Changing a minibinder against a Burkholderiaceae lysozyme

The target is a lysozyme from Burkholderiaceae, or possibly one domain of it.

Target sequence: MHLSWWRQLDEVRQRVIANMCFNMGIDKLLGFAHMLAALKLHNFAVAAAEMKNSKWFGQVGDRAVRLCSAMSTGVMPVAAGVA

Starting binder: MAHLSEDEINAVVEAALAELRRQIKNQRFERPAEALLQAVRKVPLGRMLSGIRRNGRRLRPDDVPQDSKNRIVDLVFDTFYRERRRALAAR

This is the structural model for those sequences.
């Protein structure tokens, strides 16, 4: 399993990637090459930008907005708003 | 586009949770998110959605409204992550 560099991520970014993997499947997630390359280097702003620049972002809507915020800030928003 | 009933949403959530729990059975993790990340590689949402049958046929994941998918993902993740936090805190 190619997750060794993912273990070096903080828990919030691990949750973001896991969420995307569940949604699109591992094969499609691995196709996010520029996002994953940025993430491996802990360039979280670039990773979030790549997430926003995708069909996935437009298709998923509010959840994708929350995940991009979590990627860029390191804080996971609550699903039903900020409660 | 086929709106899922509450029973259908709950069935998918329970199926996904059962499979996620199976994927990490007998494994130890330092953090809850590592368990989640490990488990989801083998439990794609599309497979869980394909367990729903309409007119004797499997429901296509692409026919499921995005709001229903988002709700399923949120329920699965909130529940599974909370379970893993509790399991680690109990160690």

All structures and outcomes here come from a prediction model, not from measurement, and may not reflect real binding.

When V73A is introduced in the first trial, the predicted complex is weaker than that of the parent, the best design so far and here the starting binder. V73, on binder helix 4, lies against both F22 and R63 of the target, whereas alanine reaches only F22. The binder's N70 also loses its hydrogen bond to R63, and its A33 and Y81 lose theirs to the target's E11. The smaller side chain probably leaves this spot underfilled. The parent keeps V73.

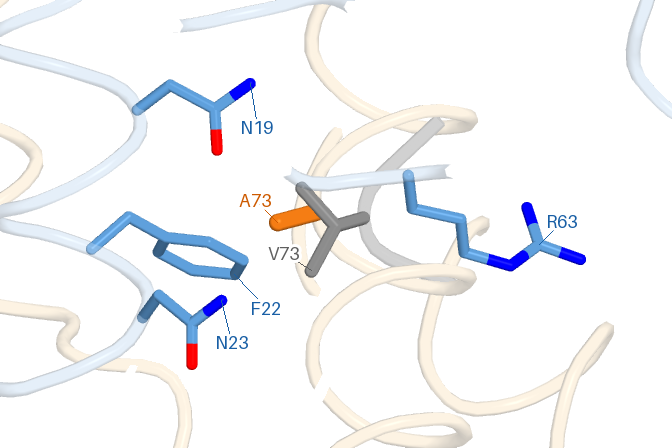
V73A beside target F22 and R63, with the old side chain in gray, the new one in orange and target residues in blue. In every panel, a dashed line is a polar contact in that particular model; the text follows the consensus of the predictions, so the two can differ.

In the L45W variant, the modelled interaction is greatly weakened. L45, on binder helix 3, rests against the target's F22 and shares a main-chain hydrogen bond with it. Tryptophan loses that bond and only grazes target F22 and N23, while binder Q66 and N70 lose packing with target V60 and R63. A new salt bridge from binder D74 to R63 does not compensate. The indole seems too bulky to let the backbones meet, and L45 stays.

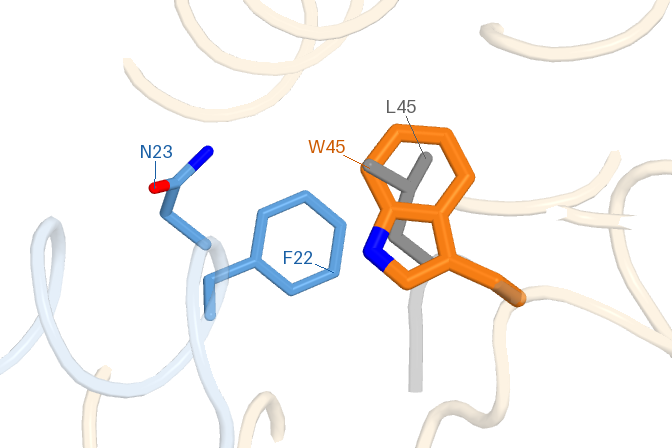
L45W near target F22 and N23, with the old binder laid onto the new pose.

Under E34D, the interface is expected to become stronger. The local contacts hardly explain it: E34, on binder helix 2, forms a salt bridge with the target's R7, while the shorter aspartate only brushes W6 and R7. Hydrogen bonds to target R7 and E11 are lost elsewhere too. However, binder R41 now meets target I26 and binder D78 pairs with target R15, so the benefit may come from a small shift in how the binder sits. This variant becomes the parent.

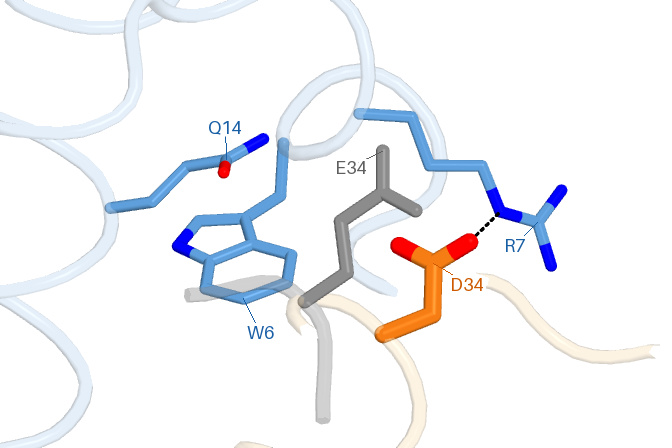
E34D with target W6, R7 and Q14.

Predicted binding after V43L+P44A+D74N+F77L is sharply reduced. The model cannot place this binder reliably, so only the old contacts can guide us. The binder's loop residues V43 and P44 are at the fringe of target F22. On helix 4, D74 pairs with target R66, and F77 covers target A18, N19 and F22. Losing a charge and a broad aromatic face together is a plausible cause, but no single change can be blamed. None is kept.

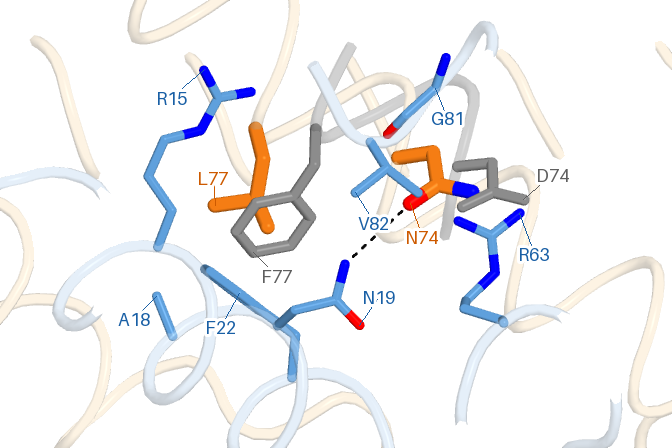
F77L and D74N with target A18, N19, F22 and R63.

When D34Q is introduced, the computed complex is about as tight as the parent's. Glutamine reaches further than aspartate, lying along target W6 and Q14 and hydrogen bonding to the backbone of R7. Binder R31 and A33 regain their bonds to target R7 and E11, but helix 4 gives up packing with target V60 and R63 and its salt bridge to R66. Gains on one side appear to cancel losses on the other, and D34 remains.

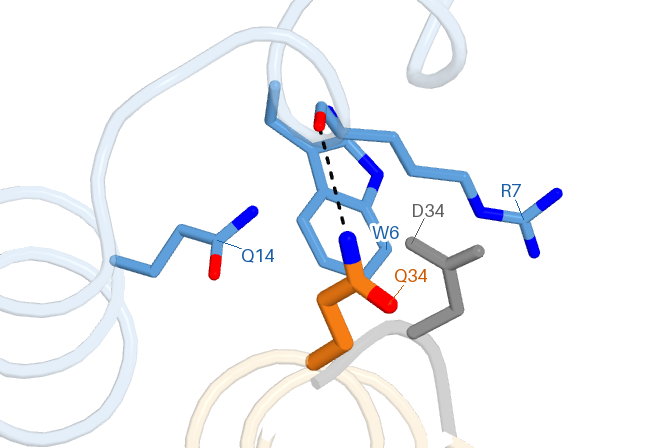
D34Q with target W6, R7 and Q14.

In the A16Y+A33L+D74E+Y81L variant, the predicted interaction is much weaker. Some contacts actually grow: tyrosine at binder position 16 settles against target F22, and leucine at 33 adds target E11 and R15 to alanine's W6 and Q14. Glutamate at 74 keeps the salt bridge to target R66 but leaves R63, and leucine at 81 scarcely reaches target R15. The main-chain bond between binder L45 and target F22 also disappears. Added bulk may be lifting the binder from its seat, though the changes cannot be separated. The parent stands.

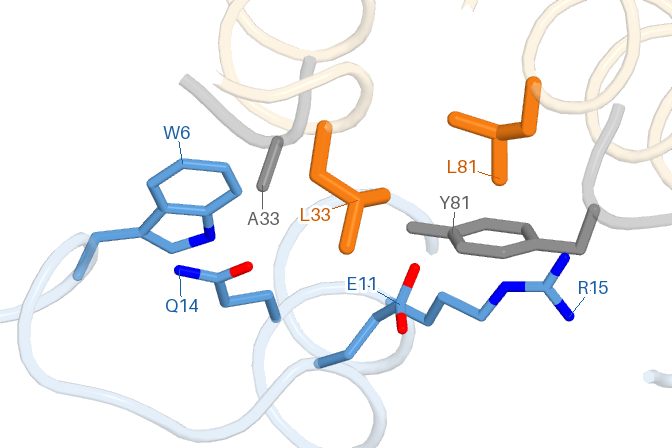
A33L and Y81L with target W6, E11, Q14 and R15.

Under A33Q+L37I+L45R+N70S, the modelled interface becomes weaker. On binder helix 2, Q33 hydrogen bonds to target Q14, and I37 adds target L3 and A18 to leucine's W6 and C21. Arginine at 45, long but flexible, preserves the main-chain bond to target F22. The clearest loss is at binder position 70, where asparagine hydrogen bonds to target R63 and the V60 backbone, and serine makes no lasting contact. Binder Q66 also leaves target Q59 and V60. Release of this end of helix 4 may outweigh the gains, and the set is dropped.

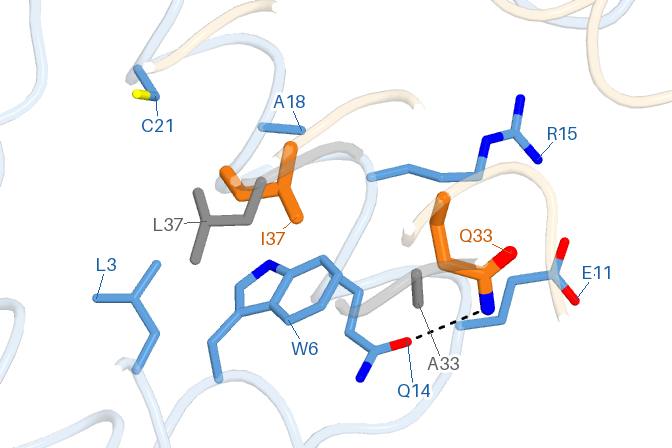
L37I and A33Q with target L3, W6, Q14, A18 and C21.

Binding after V73I is predicted to improve. Isoleucine keeps valine's contacts with target F22 and R63 and extends to N23. Alanine, valine and isoleucine thus fall in order of size at this position, which suggests a space between the phenyl ring and the arginine that rewards hydrophobic filling. The gain comes even though binder R31 now sits near the like-charged target R7. I73 is carried forward.

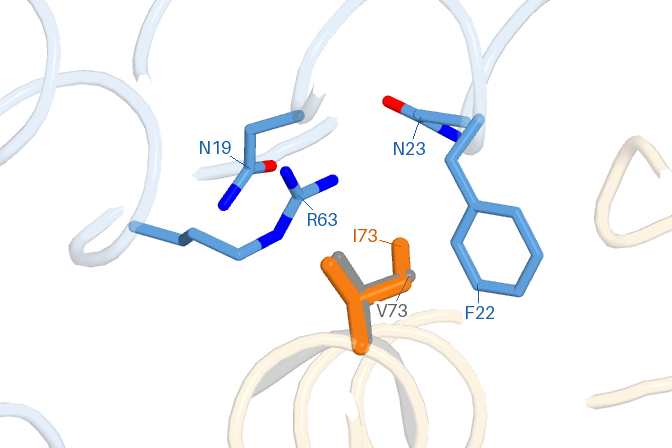
V73I with target F22, N23 and R63.

When V40A is introduced, the predicted complex is far weaker. V40, on binder helix 2, fits against target A18, C21 and F22, and alanine loses A18. Contacts shift further along the helix as well: binder D34, which pairs with target R7 in this parent, gives that up for a hydrogen bond to W6. With these neighbours, valine's methyl groups seem to help seat the helix. The change is not kept.

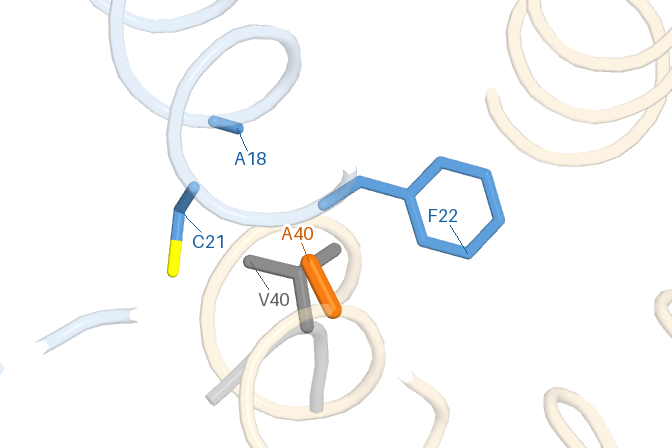
V40A with target A18, C21 and F22.

In the L20F+R41Q+P61Y+D78A variant, the computed interaction is strengthened. The binder's L20, on helix 1, and P61, in a loop, have no consistent contact with the target. In their place, phenylalanine reaches target F22 and tyrosine hydrogen bonds to target N23, including its backbone. Binder R31 also bonds to the backbone of target R7 and L9. In exchange, Q41 largely withdraws from target I26, and the salt bridges from binder D78 and D34 to target R15 and R7 are lost. Further enclosing F22 is an attractive explanation, but the credit belongs to the set, which becomes the parent.

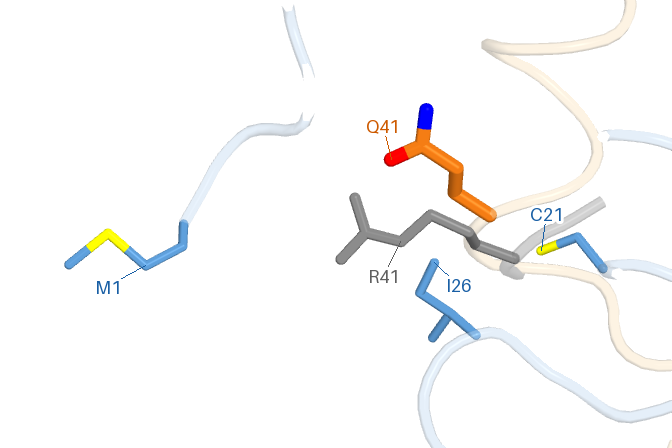
R41Q with target M1, C21 and I26.

Under V40A+K42S+Y61L+R82E, the interface is expected to grow stronger. The contacts do not account for this. A40 keeps target A18 but loses C21 and F22, L61 gives up the hydrogen bonds to target N23, and neither S42 nor E82 engages the target steadily. Removing positive charge could suit an arginine-rich target surface, and binder F20 may now make up for the smaller residue at 40, but neither idea is tested alone. The cost of V40A evidently depends on the rest of the binder. All four changes go forward.

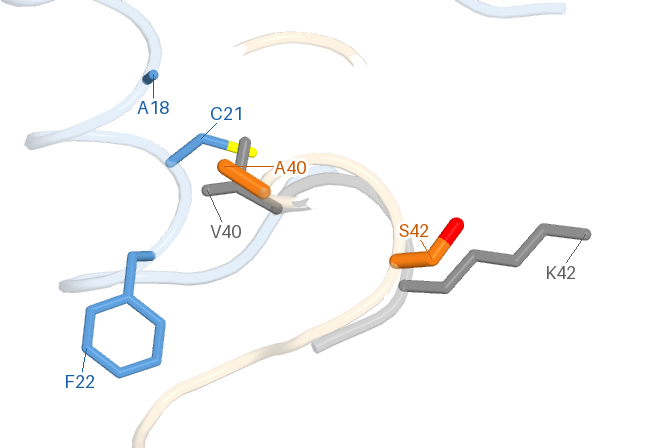
V40A and K42S with target A18, C21 and F22.

Modelled binding after L37I is essentially unchanged. Both isomers lie against target W6 and Q14, with isoleucine trading A18 for R7. This part of binder helix 2 appears to need an aliphatic side chain of about this size, with little preference for where it branches. The parent retains leucine.

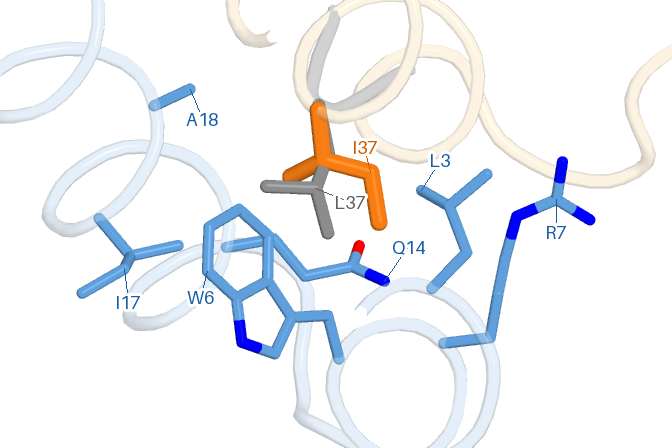
L37I with target W6, R7, Q14 and A18.

When A33I is introduced, the complex is predicted to be much weaker. Binder A33 sits close against target E11 and Q14, with its backbone hydrogen bonded to E11. Isoleucine adds contact with target R15 but loses that bond, and neighbouring binder R31 lets go of the backbone of target R7 and L9. A new bond from binder Y81 to E11 does not make up for it. A larger residue probably holds helix 2 away, which would also fit the earlier sets containing leucine or glutamine here. Alanine stays.

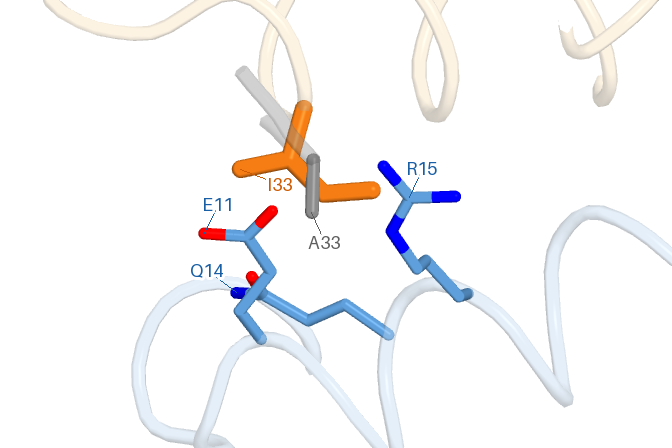
A33I with target E11, Q14 and R15.

In the F20I+Q41R+V43L+F77I variant, the modelled interaction is weakened considerably. Both new isoleucines still touch target F22, but I77 no longer reaches A18. R41 swings from target W6 to M1 and I26, and L43 remains peripheral. Binder A16 loses F22, and binder A33 loses its backbone bond to target E11. Stripping aromatic rings from around F22 is a reasonable suspect, although the set does not isolate it. The parent is unchanged.

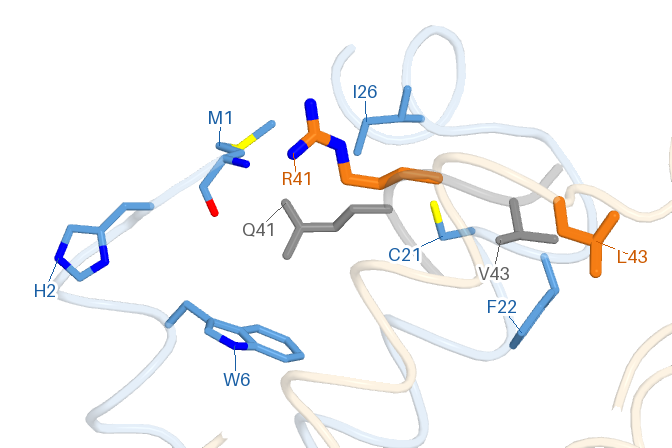
Q41R and V43L with target M1, W6, F22 and I26.

Under L36I+L37H+Q38R+Y81K, the predicted interface becomes far weaker. I36 keeps little of leucine's hold on target R15 and A18. H37 puts a polar ring against the largely hydrophobic target W6, I17 and A18. R38 loses glutamine's hydrogen bond to target R7, and K81 brings a positive charge next to target R15. Binder A33 again loses its bond to target E11. Poorer packing and charge repulsion may both contribute, and the set is discarded.

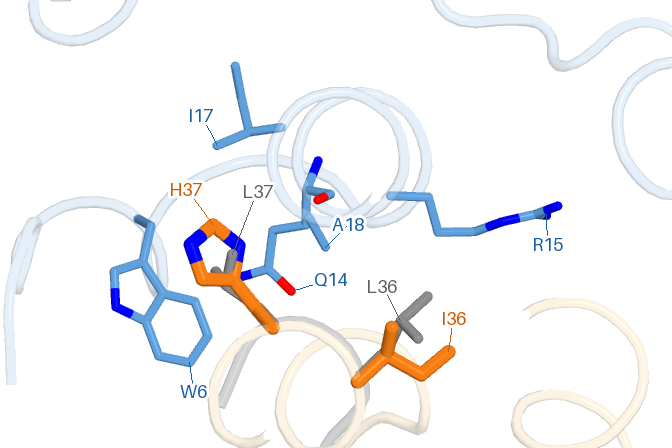
L37H and L36I with target W6, R15, I17 and A18.

Computed binding after F20Y is about the same. Tyrosine lies against target F22 just as phenylalanine does, and its hydroxyl finds no partner on the target. The ring appears to be what counts, and F20 is retained.

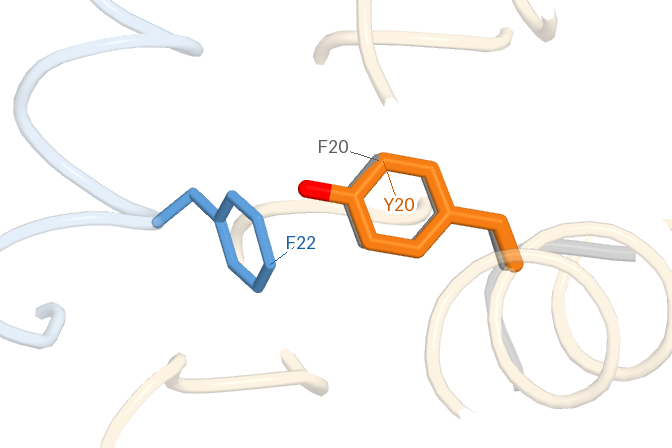
F20Y with target F22.

The best design is therefore the one made by V40A+K42S+Y61L+R82E. Relative to the start it carries L20F+E34D+V40A+R41Q+K42S+P61L+V73I+D78A+R82E. It is predicted to bind far better, and the model is confident about its interface.

Final binder: MAHLSEDEINAVVEAALAEFRRQIKNQRFERPADALLQAAQSVPLGRMLSGIRRNGRRLRLDDVPQDSKNRIIDLVFATFYEERRRALAAR

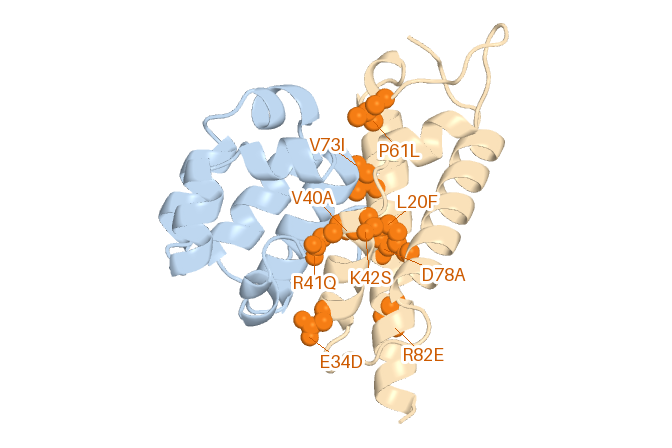
The whole final complex, with the target in pale blue, the binder in pale orange and the side chains that differ from the start as orange spheres.

The predictions favor a binder that surrounds the target's F22 with hydrophobic side chains, here A16, F20, L45, I73, V76 and F77. Isoleucine is the best residue tried at binder position 73, either phenylalanine or tyrosine serves at 20, and both sets that replace F77 fare badly. Position 45 should let the backbone bond to F22, as leucine does and tryptophan does not.

Along the target's W6, E11, Q14 and A18, the predictions favor a close approach by helix 2, with alanine at 33, aliphatic residues at 36 and 37, and R31 bonding to the target backbone just ahead of the helix. Aspartate or glutamine suits 34, while alanine at 40 works only in some company. On helix 4, N70 and D74 supply polar partners for the target's V60 backbone, R63 and R66, and Y81 lies against R15. The things to avoid are bulk at 33, a large ring at 45, a small residue at 73 and, less certainly, positive charge facing the target's R7 and R15.